# Mutating a helical minibinder against a metal-sensitive transcriptional regulator

The starting design was a 91-residue minibinder that laid two helices against a helical surface of its target, a metal-sensitive transcriptional regulator from Lactobacillales.

Target sequence: MNFWRIKVVHYNTKMINRLKRADGQVQGILRMMEAEKDCAAVVTQLTAVRSSLDSLIGLIVAENLKTCLLSEEEGQREEKIDEAIKMIVKK

Starting binder: SAAVRREVRNDERILEILEYLLNRAQEIARAGGGPAGQDGRDAAEFTKEVIRIALPFLQAKLKELREAGKPEYAEDIKTLERLIAKAKRLI

Folding the sequences together gives this model.
């Protein structure tokens, strides 16, 4: 069965919904800043959004590596591994 | 052979990346019961599921190399045994 090569983009419904939730959280933080809310409260909410985005990045990388495991071509495996490394390299 | 060595090295790199992602997801999960913490727990479970998918591929490759019986595979066999043990511990 070779529908693996025609599979939909590696962004499933859960990934999209998590990004939408993060977008809503960012909009809420903007409103907190406009209302001059305490900076500790703002930073706390920003930290939560960052953690959610870190988890989403992890999901996307893990999905790419799953595709790599199912790939029949060696060149694709090396490219996906290199892409995964680039995505998670810390500054 | 060089091709086998390269495939086993790729498997090793993939599992190392998955282990890193799992550890990161678990760190985020410990951030608490809020949405960010739940995202971490979900990422950890998804990453474990990818490792579960990888395990039978590693086991099949180990079986193939053992059955071939070639002395040049001795190091690759040792690596696969180590990767299989690590994968089992992570899931």
């Amino acid at each position: 069965m070779n529908f693996w090569r025609i599979k939909v983009v590696h962004y499933n419904t859960k990934m999209i919904n998590r990004l939408k939730r993060a977008d809503g959280q960012v909009q809420g933080i903007l409103r907190m800043m406009e209302a001059e809310k305490d900076c500790a409260a703002v930073v706390t909410q920003l930290t939560a959004v960052r953690s959610s985005l870190d988890s989403l990045i992890g999901l996307i990388v893990a999905e790419n590596l799953k595709t790599c495991l199912l790939s029949e071509e060696e060149g694709q495996r090396e490219e996906k591994i290199d892409e995964a490394i680039k995505m998670i390299v810390k500054k | 052979s060089a091709a086998v060595r390269r495939e086993v090295r790729n498997d090793e790199r993939i599992l190392e990346i998955l282990e890193y992602l799992l550890n990161r997801a678990q760190e985020i999960a410990r951030a608490g019961g809020g949405p960010a913490g739940q995202d971490g727990r979900d990422a950890a479970e998804f990453t474990k599921e990818v490792i579960r998918i990888a395990l039978p591929f590693l086991q099949a490759k180990l079986k193939e190399l053992r059955e071939a019986g070639k002395p040049e595979y001795a190091e690759d066999i040792k690596t696969l045994e180590r990767l299989i043990a690590k994968a089992k511990r992570l899931i």

All structures and binding outcomes here were computed, and none was checked by experiment.

On binder helix 1, Ile14, Ile17, Leu18, Tyr20 and Leu21 covered a hydrophobic strip that included target Leu65, Leu69, Ile81, Ile85 and Ile88. On helix 2, Asp39 and Asp42 met a basic patch around target Arg18, while Ala43, Phe46, Val50, Ile53 and Ala54 followed the target from Leu59 to Leu69. Each design below was made from, and compared with, the best one so far, called the reference.

## G40L

G40L lowered computed binding. Binder Gly40, in helix 2, had only grazed target Ser55, and with leucine there the complex could not be modelled reliably. A lack of room for the side chain was a plausible cause.

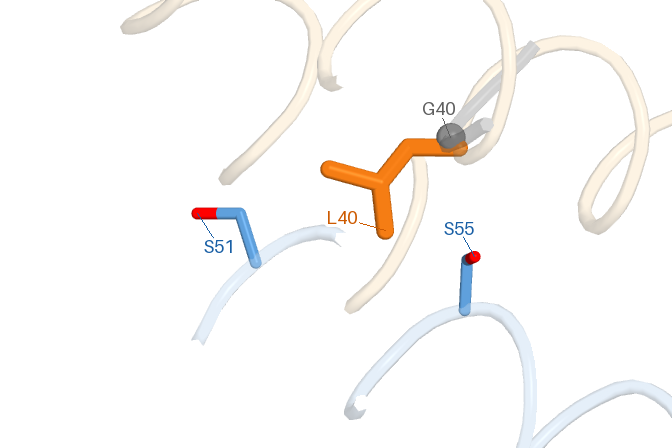
G40L near target Ser51 and Ser55, with the old residue in gray, the new one in orange and target residues in blue. Only one of the repeated predictions is pictured each time, with dashes for its possible hydrogen bonds; the text goes by what most predictions agree on, which may be fewer bonds.

## A36I

A36I left predicted binding about the same and was not kept. Binder Ala36 had lightly brushed target Ala48, Ser51 and Ser52, whereas isoleucine rested against Ala48 and Ser52. Elsewhere, binder Leu21 reached target Ile88 and binder Ile28 left target Asp54. The added hydrophobic bulk apparently brought no net benefit.

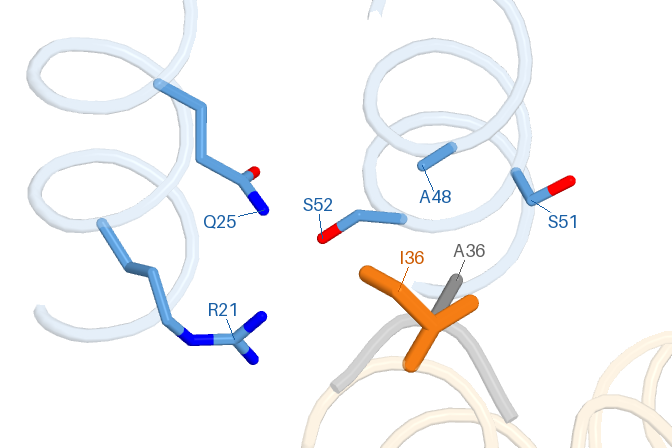
A36I with target Arg21, Gln25, Ala48, Ser51 and Ser52.

## D42S

With D42S, the modelled interaction got much weaker. Binder Asp42 had lain against target Arg18 and formed a salt bridge with it, and the mutant had no trustworthy placement. Serine is shorter and uncharged, which suggested that the negative charge mattered.

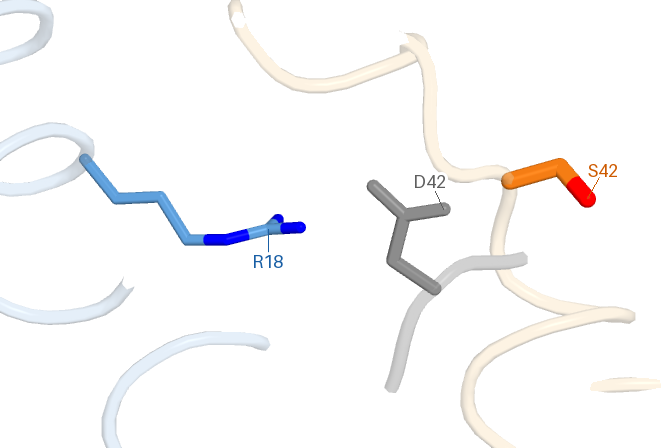
D42S overlaid on the reference pose, beside target Arg18.

## D11E/D39H

D11E/D39H was predicted to impair binding severely. Binder Asp11 had paired with target Arg77, while Asp39 had formed salt bridges with target Arg18 and Arg21 and a hydrogen bond to Ser52. No dependable complex emerged. Since D11E preserved its charge, D39H was the likelier culprit, though neither was tested alone.

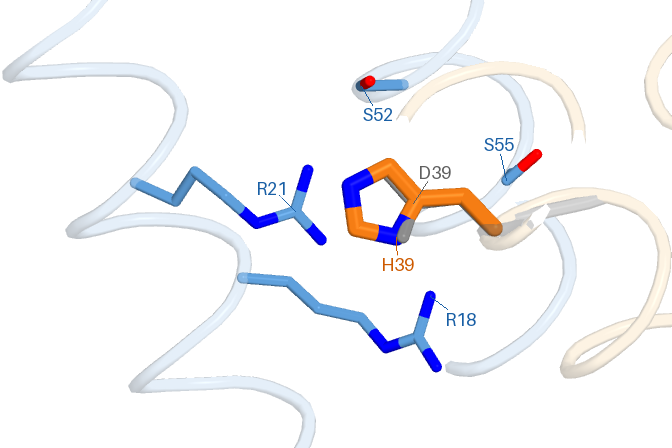
D39H superimposed on the reference pose, with target Arg18, Arg21, Ser52 and Ser55.

## D39Y/I53W

Computed binding fell sharply with D39Y/I53W. Tyrosine removed the charge facing the target arginines, and tryptophan added bulk where binder Ile53 had leaned on target Lys66. Either could have disrupted the fit, and the binder's position was too uncertain to tell.

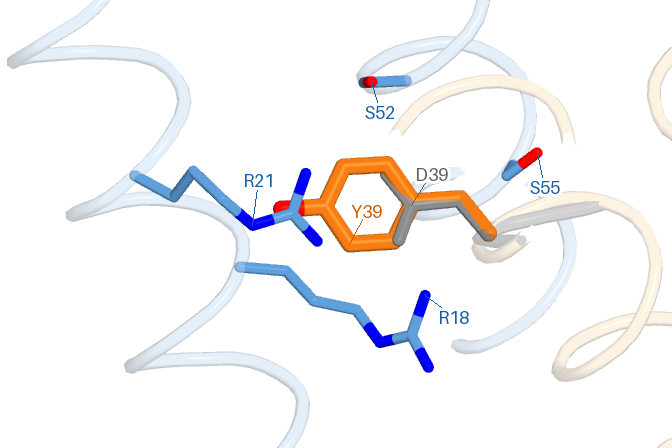
D39Y laid onto the reference pose, near target Arg18, Arg21, Ser52 and Ser55.

## I28Y/I53E

I28Y/I53E made no appreciable difference to predicted binding. Binder Ile28 had contacted target Asp54 and Ser55, while tyrosine covered Ser51 and Asp54 and hydrogen-bonded to the latter. I53E traded packing against target Lys66 for a salt bridge, and binder Leu18 shifted from target Leu65 to Ala62. Both sites may have been tolerant, or the effects may have cancelled. The reference stayed.

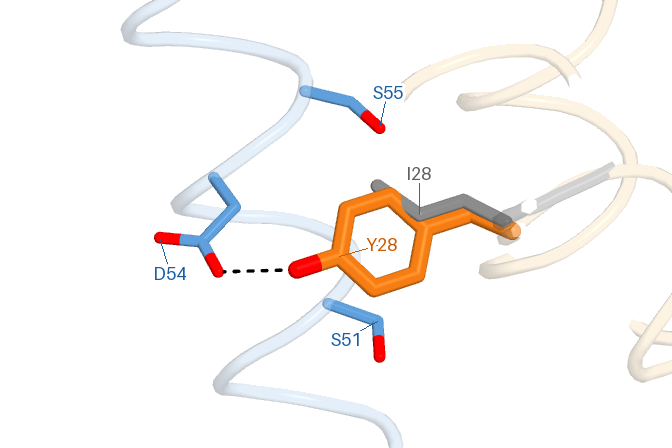
I28Y beside target Ser51, Asp54 and Ser55.

## L18R

L18R made the modelled interaction far weaker. Binder Leu18 had sat against target Leu65 in the hydrophobic strip, and the arginine design found no convincing way to dock. The cost of burying a charge among nonpolar side chains was the likely reason.

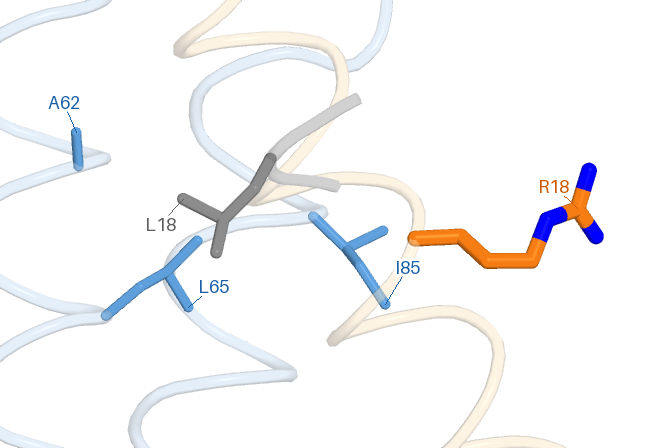
L18R placed on the reference pose, with target Ala62, Leu65 and Ile85.

## A36E

A36E raised computed binding, and this design became the reference. Glutamate packed against target Ala48 and Ser51, which alanine had scarcely reached. Packing alone did not explain the gain, because isoleucine had also added contact here. A polar, acidic side chain may have better suited the target's nearby serines and arginines, although it formed no salt bridge.

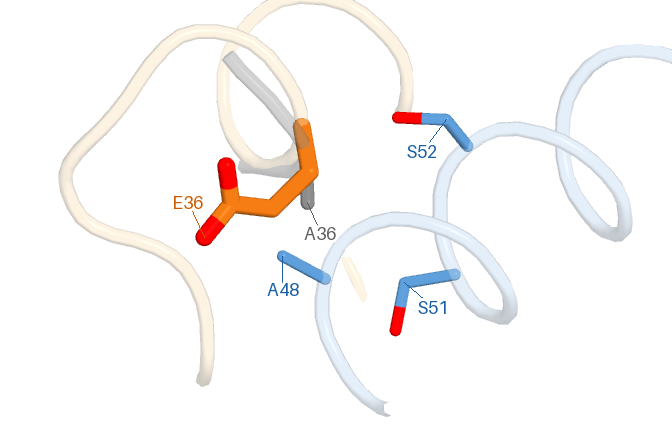
A36E next to target Ala48, Ser51 and Ser52.

## F57Q

F57Q was predicted to improve binding and was carried forward with A36E. Binder Phe57 had rested on target Leu70, whereas glutamine hydrogen-bonded to the backbone of target Leu69. Along helix 2, Glu49 gained a salt bridge with target Lys66, Phe46 reached that same lysine, and Ile53 reached target Leu69. The slimmer amide may have let the helix settle more closely.

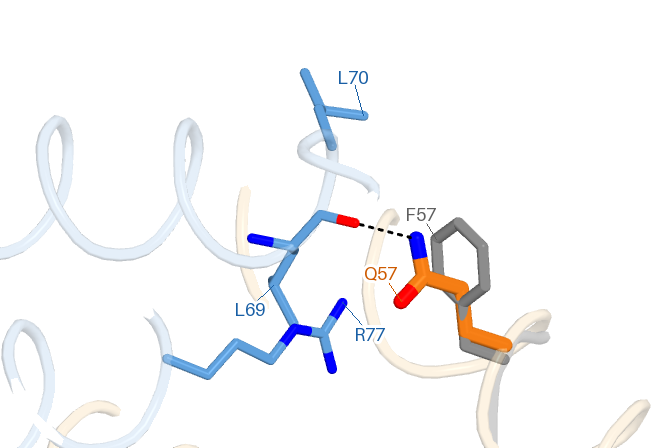
F57Q with target Leu69, Leu70 and Arg77.

## G32H

Computed binding held roughly level with G32H, so glycine stayed. This binder loop position had made no lasting target contact, while histidine touched target Thr47, Ala48 and Ser51 and hydrogen-bonded to the serine. Neighboring contacts rearranged, and binder Arg6 lost its salt bridge with target Glu78, perhaps offsetting any gain.

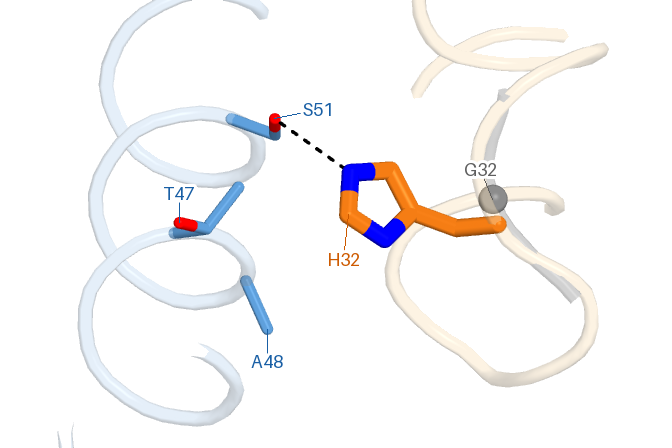
G32H alongside target Thr47, Ala48 and Ser51.

## D11Y

D11Y left the modelled interaction essentially unchanged and was not adopted. The salt bridge from binder Asp11 to target Arg77 gave way to tyrosine packing against target Leu69. Either that ion pair contributed little or the nonpolar contact made up for it.

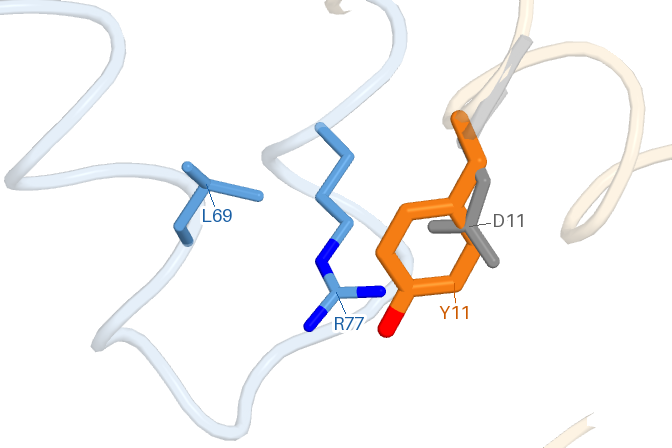
D11Y near target Leu69 and Arg77.

## G40N/F46I

With G40N/F46I, computed binding went down. Asparagine added a hydrogen bond to target Ser51. Binder Phe46, however, had spanned target Leu59, Ala62, Glu63 and Lys66, and isoleucine retained only Leu59. Lost aromatic coverage, crowding at position 40 or both could have been responsible.

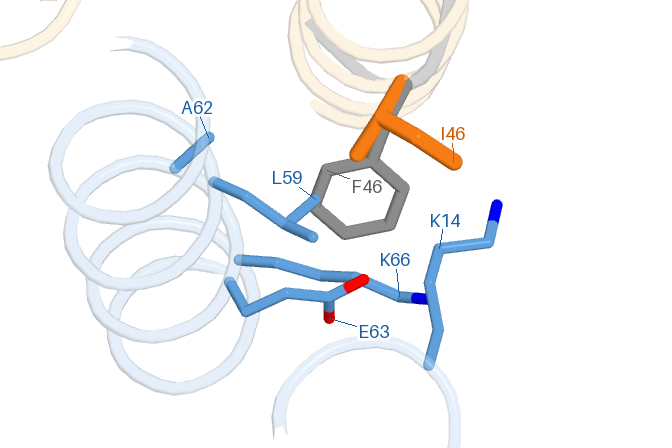
F46I with target Lys14, Leu59, Ala62, Glu63 and Lys66.

## I14R

I14R weakened the modelled interaction. Arginine kept isoleucine's contacts with target Leu69 and Ile81 and added Leu65, but it brought a positive charge close to target Arg77. Binder Arg13 also lost its packing on target Ile81 and its salt bridge with Asp82. Repulsion and the disturbed neighbor probably outweighed the extra contact.

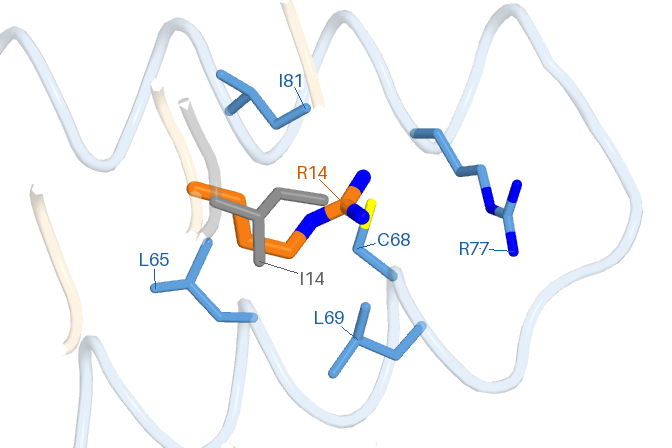
I14R among target Leu65, Cys68, Leu69, Arg77 and Ile81.

## I17Y

A large drop in predicted binding followed I17Y. Binder Ile17 had nestled against target Leu65, Ala84 and Ile85, whereas tyrosine lay on Ile85 and Ile88. The salt bridge from binder Glu49 to target Lys66 also disappeared. The ring seemed too large for the space that isoleucine had filled.

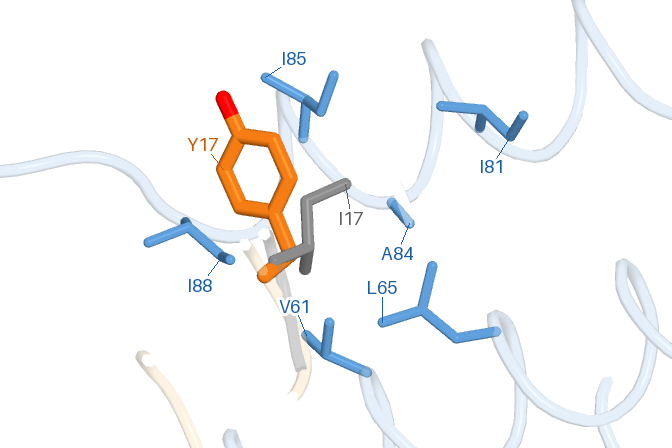
I17Y with target Leu65, Ala84, Ile85, Ile88 and their neighbors.

## E16A/R24Q

The modelled interaction got stronger with E16A/R24Q, and both mutations joined the reference. Binder position 16 had no persistent target contact before or after. Binder Arg24 had formed a salt bridge with target Asp54, which glutamine only skimmed, while binder Ile28 gained contact with target Ser51. These contacts did not clearly explain the gain, and neither mutation could be credited alone.

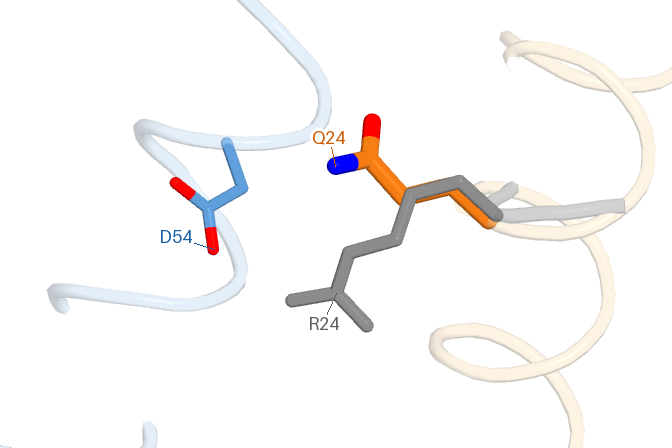
R24Q beside target Asp54.

## G40Q

G40Q was predicted to impair binding. Unlike glycine, glutamine hydrogen-bonded to the side chain and backbone of target Ser51 and pressed against Ser55. Binder Ile28, meanwhile, lost its hold on target Ser51, Asp54 and Ser55. A side chain here apparently competed for space, consistent with the leucine and asparagine designs.

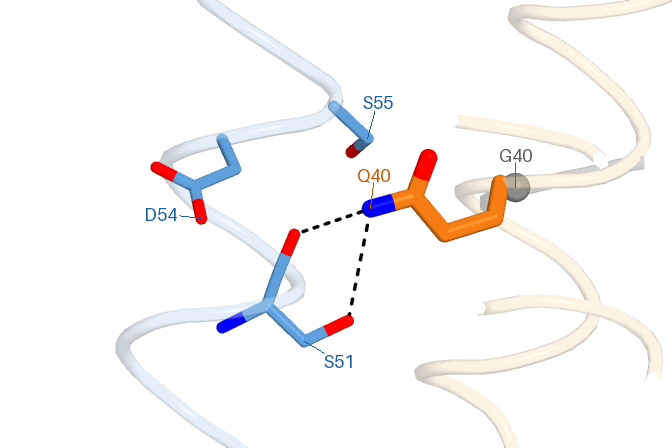
G40Q near target Ser51, Asp54 and Ser55.

## D42E

D42E had little effect on computed binding, and aspartate was retained. Both acids formed the salt bridge with target Arg18. Set beside the serine result, this suggested that charge mattered more than exact length at binder position 42.

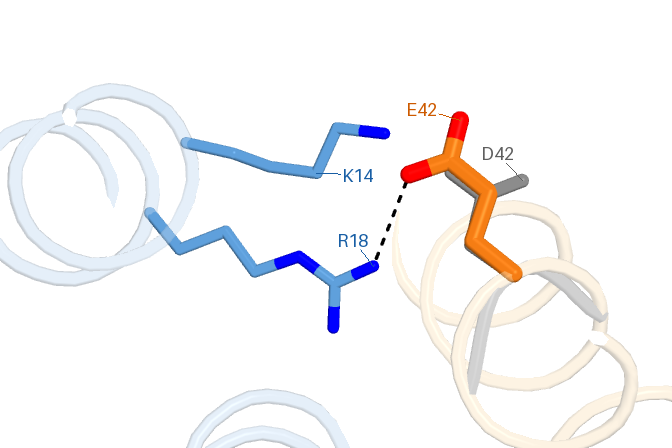
D42E with target Lys14 and Arg18.

## D39P/I53Y

D39P/I53Y sent computed binding down steeply, leaving no credible bound arrangement. Binder Asp39 had engaged target Arg18, Arg21 and Ser52, including a backbone hydrogen bond to Arg18. Proline lacks the charge and constrains the backbone, while tyrosine enlarged a residue that had fitted against target Lys66 and Leu69. Losing the acid was the common thread with the other Asp39 designs, but bulk at position 53 may have contributed.

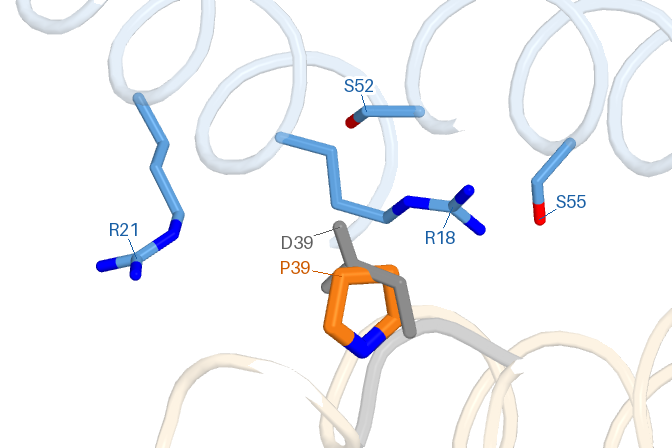
D39P overlaid on the reference pose, with target Arg18, Arg21, Ser52 and Ser55.

## The final design: E16A/R24Q/A36E/F57Q

The best design carried E16A/R24Q/A36E/F57Q. Its predicted binding was far stronger than that of the start, and its interface was modelled with confidence.

Final binder: SAAVRREVRNDERILAILEYLLNQAQEIARAGGGPEGQDGRDAAEFTKEVIRIALPQLQAKLKELREAGKPEYAEDIKTLERLIAKAKRLI

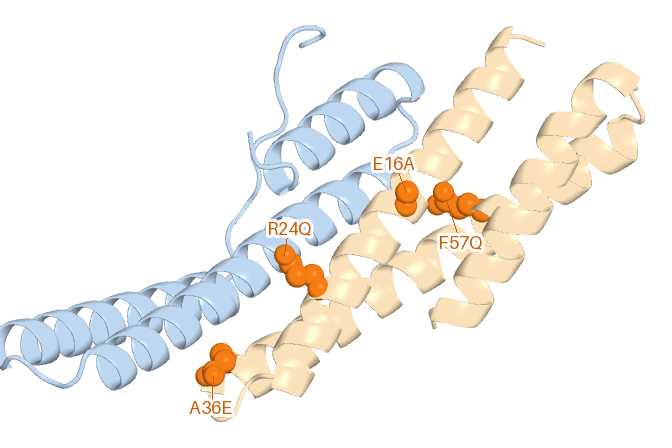
The final complex, with the target in pale blue, the binder in pale orange and side chains that differ from the start as orange spheres.

## What this target wants from a binder

On binder helix 1, the predictions favored aliphatic side chains at positions 14, 17 and 18, facing target Leu65, Leu69, Ile81 and Ile85. They argued against arginine at 14 or 18 and tyrosine at 17.

On helix 2, they favored acids facing target Arg18 and Arg21: aspartate or glutamate at 42, and probably aspartate at 39, although that residue was never changed alone. Glutamate was preferred at 36, glycine at 40, and glutamine at 57, where it reached the target backbone. Paired mutations gave weaker support for keeping Phe46 and avoiding large aromatics at 53.

Binder positions 11 and 32 tolerated the replacements tried. Extra contacts did not reliably raise computed binding, so the predictions favored protecting the hydrophobic strip and the acidic cluster over adding bulk around them.